The target is elongation factor 1-beta from a Thermoproteota archaeon.

Target sequence: MGKVIVVAKVLPSDLSINLENLYQEVKSNLPENIELKGYKIEPVAFGLNSLKLFFAIPDNLEGGTSKIEEFLMKIKGIEQVEIEFISLL

Starting antibody Fv, with VH and VL each numbered sequentially: VH: EVQLQQSGPELVKPGASVKISCKTSGYTFTNYLIYWVKQSLGKSLEWIGGNDPEDGIATYKQFFKGKATLTVDKSSSTAYMELRSLTSEDSAVYYCARYEYRKGFFLDFWGQGTSVTVSS VL: DIVMTQSQKFMSTSVGDRVSVTCKSSQNIKTDLAWYQQKPGQSPKALIYSASNRHSGVPDHFTGSGSGTDFTLTISNVQSADLAEYFCQQASLLHITFGGGTKLEIK

Backbone model:
């Protein structure tokens, strides 16, 4: 059993949302078998930043990246989720 | 200063196994992945697999499943690759390298390489 | 696998020249491409990541460009120390793969 790296780009629902706090909320609520390997905050447009999240999941995880998307969309304050990158770890 | 120091050259007979070490220093071992790369004479570079030192889980290119075994020792910040059932096709230089996947997707620091020669 | 093609296996140039090493991927990889330099008898050394970003300590006469499927490493004002083989590398859905390499000879 191996792992894959998954990079997700998250946009907040409101400019007032602190992305550092959003990262901590994600970290505290991780589903079983999904690891959070890191994050970074990047500018996207005037006044808007994105939160990039670096996940690792088993390469045989049923549902694959859909489980990450479903999980993230349940977090209050997340408006949009895009899976940007998937690769064997 | 980041360094990856590999064990010395191996001259072995067909059917034998070798275990190559890759001792790391200058960074937190568990924060980065360790990749292993084969360079055959004639010069292709080929990904063998990677290790996550945090939990020791290894991921392999399909061709190398059953040939290579990747392990880590957190206490010594050392990664290992064992190659089994060696044939002349396994003769190559083998590298360990640190995989940076947050800043970009590349091998930012490489070991010096370990030459493995399989001779009858 | 994503195939990385470096169509020039050998290139010859002179000190002070500008050369371009090309790399083509079999599918769109956006900017997820790195370049490595391997001098004779040495291990590879990272030059460029994310198509155009120089790795720490890399001289500014190395420039990466391109996106999608076509990528270029440009070496301006070539120096004798640039005698090496140059490899591109992609990251993708499956795993990293490398180009076949381009050997740069300095006359």
């Amino acid at each position: 059993m191996g792992k894959v790296i998954v990079v997700a780009k998250v946009l907040p629902s409101d400019l007032s949302i602190n992305l550092e706090n959003l990262y901590q909320e994600v970290k505290s609520n991780l589903p079983e078998n999904i690891e959070l390997k890191g994050y970074k905050i990047e500018p996207v447009a005037f006044g808007l930043n994105s939160l990039k999240l670096f996940f690792a999941i088993p390469d045989n995880l049923e549902g694959g990246t859909s489980k990450i998307e479903e999980f993230l969309m349940k977090i209050k304050g997340i408006e949009q989720v895009e899976i940007e990158f998937i690769s064997l770890l | 200063e980041v360094q990856l120091q590999q064990s010395g050259p191996e001259l072995v007979k067909p059917g034998a196994s070798v275990k190559i070490s890759c001792k790391t220093s200058g960074y937190t071992f568990t924060n980065y992945l360790i990749y292993w790369v084969k360079q055959s004479l004639g010069k292709s570079l080929e990904w063998i697999g990677g290790n996550d030192p945090e939990d020791g889980i290894a991921t392999y290119k399909q061709f190398f499943k059953g040939k290579a075994t990747l392990t880590v020792d957190k206490s010594s910040s050392t990664a290992y690759m064992e190659l089994r059932s060696l044939t002349s096709e396994d003769s190559a230089v083998y590298y360990c390298a640190r995989y940076e996947y947050r800043k970009g997707f590349f091998l930012d620091f490489w070991g010096q390489g370990t030459s493995v020669t399989v001779s009858s | 696998d994503i195939v990385m093609t470096q169509s020039q296996k050998f290139m010859s140039t002179s000190v002070g020249d500008r050369v371009s090493v090309t790399c083509k991927s079999s599918q769109n990889i956006k900017t997820d491409l790195a370049w490595y330099q391997q001098k004779p008898g040495q291990s590879p050394k990272a030059l460029i990541y994310s198509a155009s970003n120089r790795h720490s300590g890399v001289p500014d006469h190395f420039t990466g460009s391109g996106s999608g499927t076509d990528f270029t490493l440009t070496i301006s004002n070539v120096q004798s120390a640039d005698l090496a083989e140059y490899f591109c590398q992609q990251a993708s859905l499956l795993h990293i793969t490398f180009g076949g390499g381009t050997k740069l000879e300095i006359k």

All structures and effects described here come from computation, not from experiment.

## Step 1: Three arginines

VH Ile57 rests against target Gly2 and Lys3, VL Ser92 grazes target Phe85 and Ile86, and VL Leu94 shares a backbone hydrogen bond with target Leu88. Is VH Ile57Arg + VL Ser92Arg + VL Leu94Arg tolerated without loss of affinity?

No, predicted affinity falls sharply, and no reliable complex emerges. Long cationic side chains may suit neither the lysine nor the hydrophobic residues nearby.

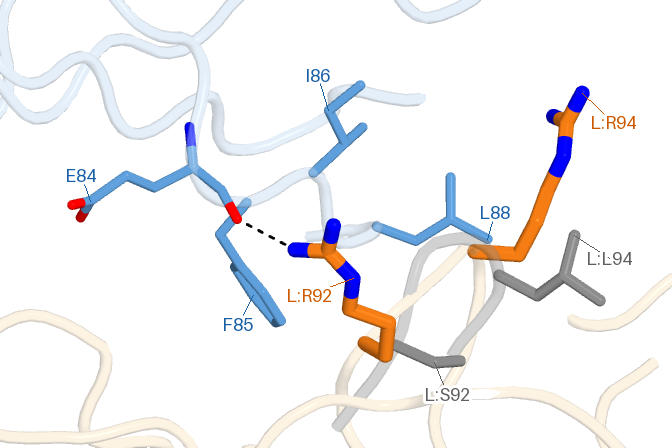
VL Leu94Arg and Ser92Arg beside target Glu84, Phe85, Ile86 and Leu88, with old side chains gray, new ones orange and target residues blue. Only one of the repeated predictions is pictured each time, with dashes for its possible hydrogen bonds; the text counts only contacts that most of the models share.

## Step 2: VH 55, 59 and 105

VH Asp55 forms a salt bridge with target Lys3, VH Thr59 hydrogen-bonds to that lysine's backbone, and VH Phe105 covers target Val7 and Phe85. What is your call on VH Asp55Glu + Thr59Leu + Phe105Ile: keep, cut or indifferent?

Cut; modelled binding is much worse, and the pose is uncertain. Leucine lacks threonine's hydrogen-bonding hydroxyl, which may contribute.

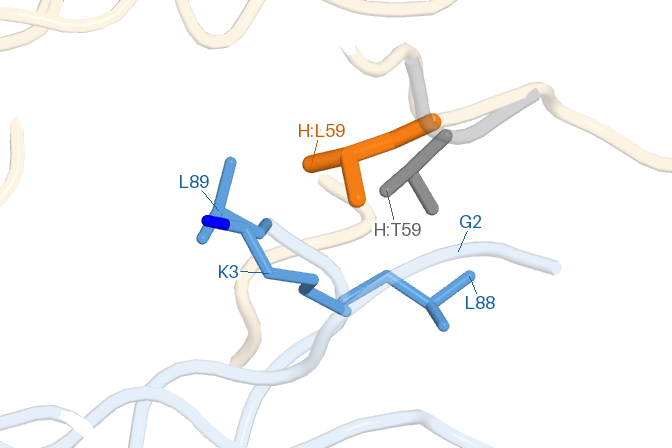
VH Thr59Leu, overlaid on the baseline pose, near target Gly2, Lys3, Leu88 and Leu89.

## Step 3: One change per VH loop

VH Leu33 touches target Leu89, VH Asp52 pairs with target Lys3 and Lys37, and VH Arg102 contacts target Lys40 and Phe54. Is VH Leu33Ile + Asp52Asn + Arg102Thr predicted to improve on the baseline?

No, it is a long way backward, with no dependable pose. Neutralizing the aspartate between the lysines is a plausible cause, though not an isolated one.

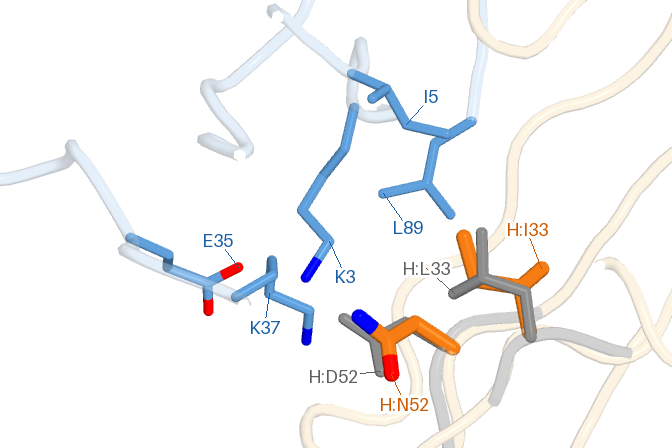
VH Asp52Asn and Leu33Ile, overlaid on the baseline pose, near target Lys3, Glu35, Lys37 and Leu89.

## Step 4: Three phenylalanines

VH Leu33 and Tyr35 both meet target Leu89, while VL Leu94 bonds to the backbone of target Leu88. Does VH Leu33Phe + VH Tyr35Phe + VL Leu94Phe reduce binding?

No, predicted binding holds about level, and the baseline stays. These contacts survive, VH Phe33 also reaches target Lys37, and VH Trp47 and Thr59 pick up target Leu89. This area seems to accept larger nonpolar groups without rewarding them.

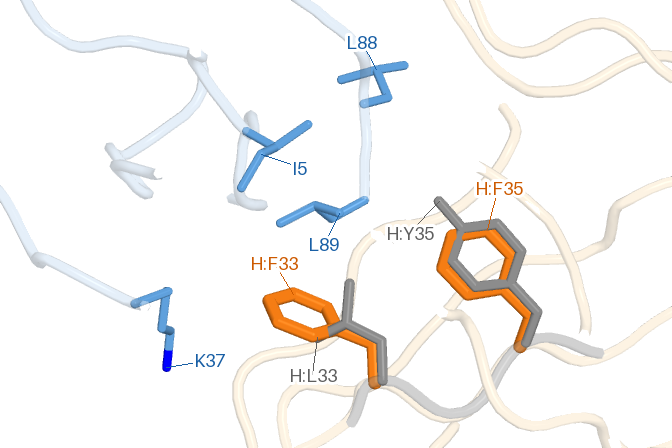
VH Leu33Phe and Tyr35Phe near target Ile5, Lys37, Leu88 and Leu89.

## Step 5: VH 55 with VL 92 and 95

VH Asp55 pairs with target Lys3, VL Ser92 skims target Phe85 and Ile86, and VL His95 leans on target Leu88. Can the baseline take VH Asp55Thr + VL Ser92Tyr + VL His95Lys without losing affinity?

No, the predicted loss is large and the docking unresolved. Removing a salt bridge, adding bulk and placing charge beside a leucine could each contribute.

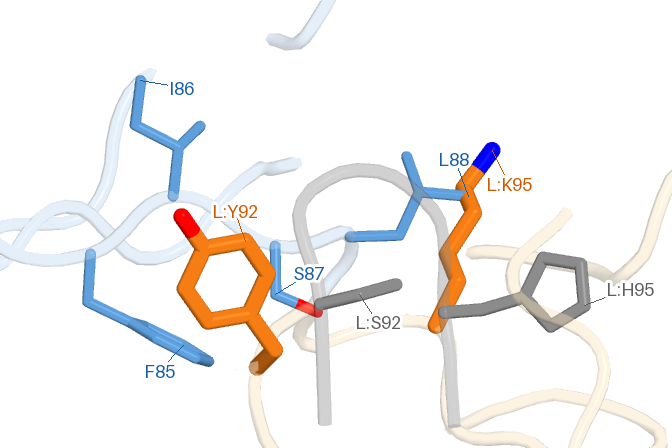
VL Ser92Tyr and His95Lys, overlaid on the baseline pose, beside target Phe85 through Leu88.

## Step 6: VH 99 with VL 30 and 93

VH Tyr99 brushes target Ile5, while VL Lys30 and Leu93 hydrogen-bond to the backbones of target Glu84 and Ile86, respectively. Would you keep, cut or shrug at VH Tyr99Asp + VL Lys30Ile + VL Leu93Ile?

Cut; computed binding worsens greatly. VH Asp99 and VL Ile30 make no lasting contact, and VL Ile93 only grazes target Ile86. VH Phe105 gains target Ser87, but VH Arg102 loses its bond to target Lys40. The combined loss of polar contacts may be responsible.

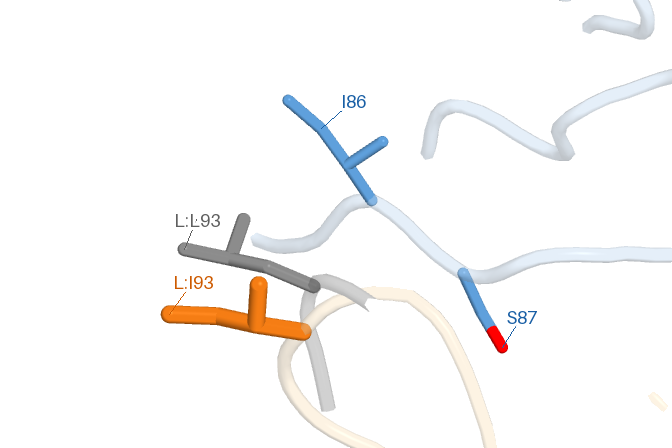
VL Leu93Ile beside target Ile86 and Ser87.

## Step 7: VH 33, 55 and 105

VH Leu33 contacts target Leu89, VH Asp55 target Lys3, and VH Phe105 target Val7 and Phe85. Should we expect VH Leu33Arg + Asp55Gly + Phe105Arg to beat the baseline?

No, it is predicted to be far weaker and finds no convincing placement. It probably suffers from putting charges on greasy patches while removing an acid near a lysine.

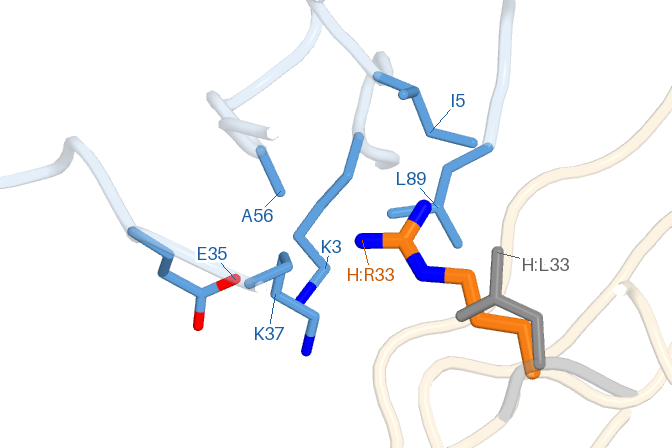
VH Leu33Arg, overlaid on the baseline pose, near target Lys3, Ile5, Lys37 and Leu89.

## Step 8: The CDR-H2 aspartates and VL 91

VH Asp52 and Asp55 both pair with target Lys3, the former also with target Lys37, yet both lie near the like-charged target Glu35. VL Ala91 just reaches target Phe85. Does VH Asp52Gly + VH Asp55Gly + VL Ala91Leu weaken binding?

Yes, severely in the prediction, and the pose becomes unreliable. The salt bridges may outweigh any repulsion, although a looser loop or a crowded leucine could also hurt.

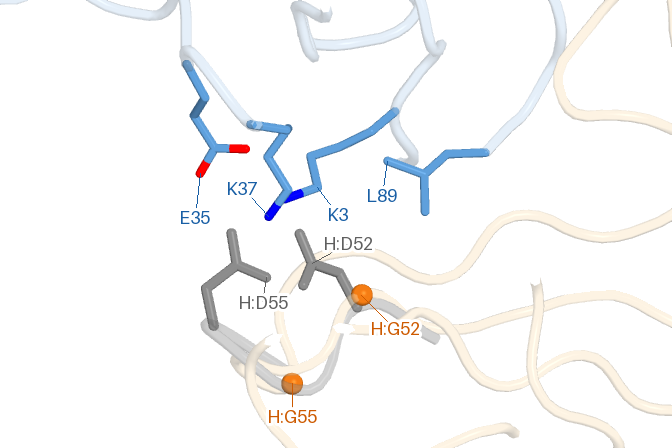
VH Asp52Gly and Asp55Gly, overlaid on the baseline pose, near target Lys3, Glu35 and Lys37.

## Step 9: VH 52 and 105 with VL 30

VH Asp52 bridges target Lys3 and Lys37, VH Phe105 lies on target Val7 and Phe85, and VL Lys30 bonds to target Glu84's backbone. Does affinity survive VH Asp52Ser + VH Phe105Arg + VL Lys30Leu?

No, predicted affinity drops steeply, without a trustworthy complex. Serine cannot replace the salt bridges, and arginine likely fits the nonpolar patch poorly.

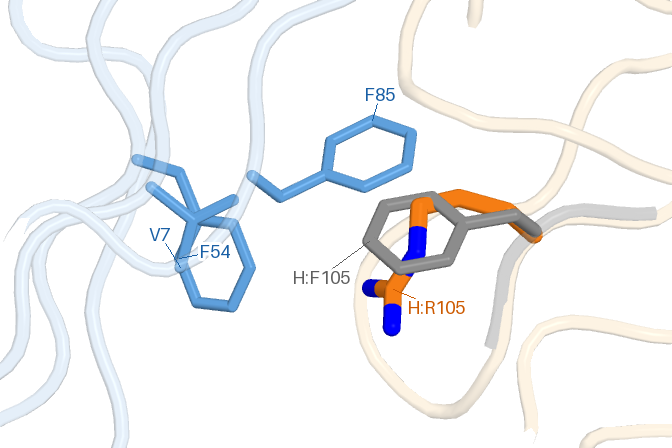
VH Phe105Arg, overlaid on the baseline pose, near target Val7, Phe54 and Phe85.

## Step 10: VH 59 and 105 with VL 93

VH Thr59 nestles against target Gly2, Lys3 and Leu88, VH Phe105 covers target Val7 and Phe85, and VL Leu93 bonds to target Ile86's backbone. Is VH Thr59Tyr + VH Phe105Ile + VL Leu93Trp one to keep, cut or call even?

Cut; expected binding is far poorer, and no clear pose forms. The new rings may be too large for these sites.

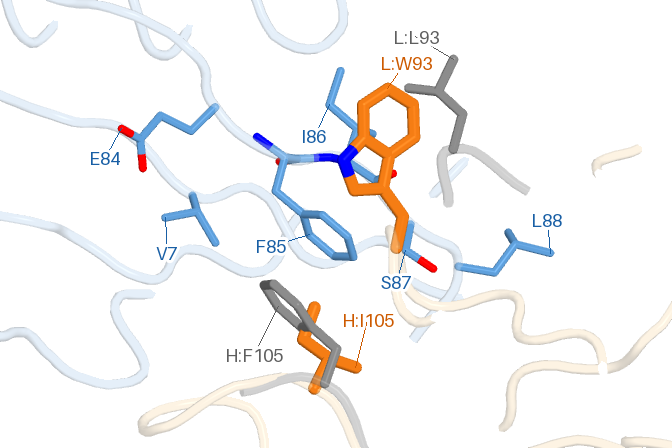
VL Leu93Trp and VH Phe105Ile, overlaid on the baseline pose, near target Val7 and Glu84 through Leu88.

## Step 11: VH 33 and 105 with VL 93

VH Leu33 meets target Leu89, VH Phe105 target Val7 and Phe85, and VL Leu93 the backbone of target Ile86. Is VH Leu33Ser + VH Phe105Ile + VL Leu93Ile a predicted improvement?

No, it is plainly worse. VH Ser33 still touches target Leu89, but VH Tyr35 no longer does. VH Ile105 retains only target Phe85, and VL Ile93 loses the backbone bond. New contacts from VH Thr59, Tyr99 and Tyr101 to target Ser87 or Leu89 apparently cannot offset the thinner packing.

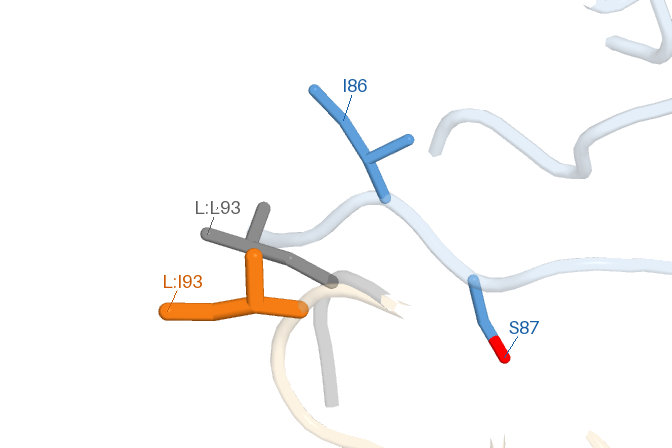
VL Leu93Ile next to target Ile86 and Ser87.

## Step 12: Three aliphatic swaps

VH Leu33 touches target Leu89, VH Ile57 target Gly2 and Lys3, and VL Leu94 the backbone of target Leu88. Does VH Leu33Ile + VH Ile57Val + VL Leu94Ile reduce binding?

No, predicted binding increases, and this becomes the baseline. The old contacts persist, VL Ile94 adds a backbone hydrogen bond to target Ser87, and VH Thr59, Tyr99 and Tyr101 engage target Leu89. Together, these small adjustments may seat the target's tail better. VH Leu33Ile also appeared in step 3, so that loss more likely involved its companions.

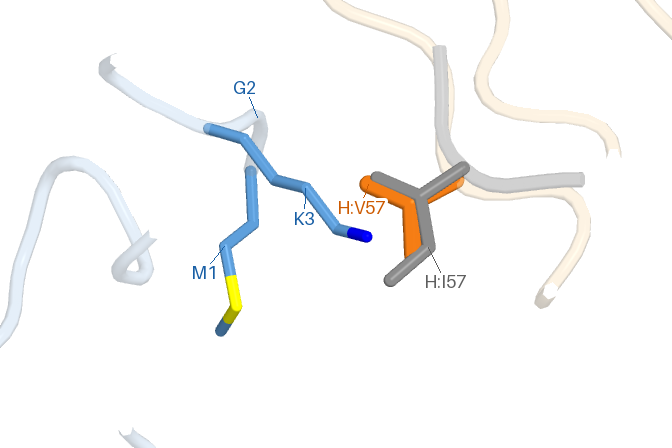
VH Ile57Val beside target Met1, Gly2 and Lys3.

## Step 13: VH 57 with VL 32 and 92

VH Val57 sits on target Gly2 and Lys3, VL Asp32 grazes target Phe85, and VL Ser92 now bonds through its backbone to target Ser87. Is VH Val57Tyr + VL Asp32Leu + VL Ser92His tolerated?

No, modelled affinity collapses, and the placement is doubtful. Larger residues at VH 57 and VL 92 again accompany a loss, suggesting limited room.

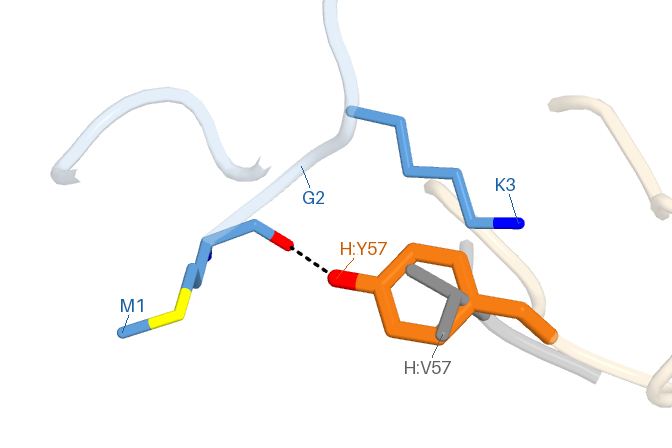
VH Val57Tyr near target Met1, Gly2 and Lys3.

## Step 14: VH 101 and 102 with VL 93

VH Tyr101 contacts target Ile5, Lys37 and Leu89. VH Arg102 hydrogen-bonds to target Lys37 and Lys40 and touches target Phe54, while VL Leu93 bonds to target Ile86's backbone. What is your call on VH Tyr101Phe + VH Arg102Val + VL Leu93Asp?

Keep; predicted binding improves, giving a new baseline. VH Phe101 adds target Phe54, and VH Val102 retains Phe54 and its backbone bond to target Lys40. VL Ile94 trades its bond to target Ser87 for packing on Ser87 and Leu88. Better nonpolar packing and less positive charge near the lysines may explain the gain, though no change is isolated.

VH Tyr99 and Phe105 let go of target Leu89 and Val7, respectively. VL Asp93 merely skims the target, so the target Ile86 bond, also lost in steps 6 and 11, seems dispensable.

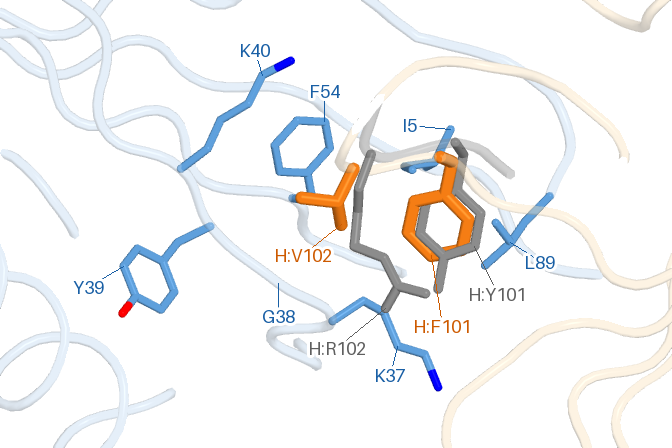
VH Tyr101Phe and Arg102Val among target Ile5, Lys37, Lys40, Phe54 and Leu89.

## Step 15: VH 101 and 103 with VL 91

VH Phe101 lies against target Ile5, Lys37, Phe54 and Leu89, VH Lys103 bonds through its backbone to target Lys40, and VL Ala91 brushes target Phe85. Is VH Phe101Glu + VH Lys103Gln + VL Ala91Ile predicted to outdo the baseline?

No, it falls far behind, with no credible pose. Despite the nearby lysine, glutamate probably cannot replace a ring on this largely hydrophobic patch.

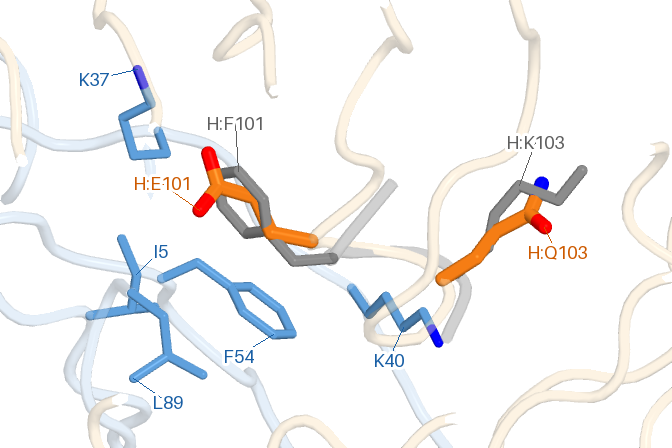
VH Phe101Glu and Lys103Gln, overlaid on the baseline pose, near target Ile5, Lys37, Lys40, Phe54 and Leu89.

## What the target wants

The best design comes from step 14 and combines VH Leu33Ile + Ile57Val + Tyr101Phe + Arg102Val with VL Leu93Asp + Leu94Ile. It has a confidently modelled interface and is predicted to bind far better than the start.

Final sequence: VH: EVQLQQSGPELVKPGASVKISCKTSGYTFTNYIIYWVKQSLGKSLEWIGGNDPEDGVATYKQFFKGKATLTVDKSSSTAYMELRSLTSEDSAVYYCARYEFVKGFFLDFWGQGTSVTVSS VL: DIVMTQSQKFMSTSVGDRVSVTCKSSQNIKTDLAWYQQKPGQSPKALIYSASNRHSGVPDHFTGSGSGTDFTLTISNVQSADLAEYFCQQASDIHITFGGGTKLEIK

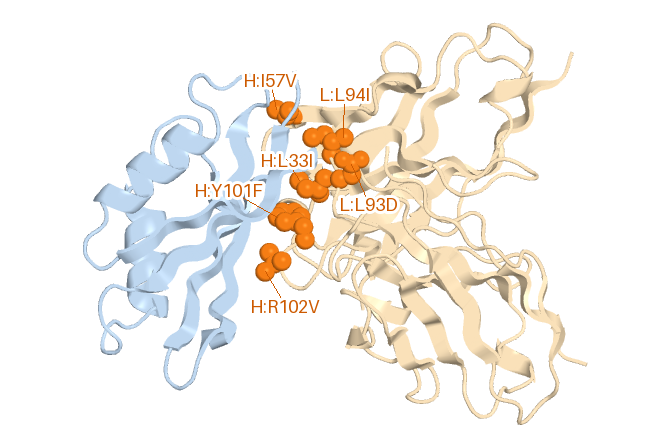
The final complex, with the target pale blue, the binder pale orange and the changed side chains as orange spheres.

Because the changes came in groups, preferences at single positions are inferences. The predictions favor aspartates at VH 52 and 55 facing the target's Lys3 and Lys37, with compact VH Val57 and hydrogen-bonding Thr59 beside target Gly2 and Lys3.

On the target's strands, they favor phenylalanine at VH 101 over Ile5 and Phe54, and at VH 105 against Phe85. Nonpolar VH Val102 also meets target Phe54, while the backbones of VH 102 and 103 hold target Lys40. The target's Leu88 and Leu89 suit hydrophobic or aromatic partners: VH Ile33, Tyr35 and Trp47, and VL Ile94 with its backbone bond.

The predictions disfavor removing the CDR-H2 acids, putting charge on the hydrophobic patches, and adding bulk at VH 57 and 59 or VL 91 and 92.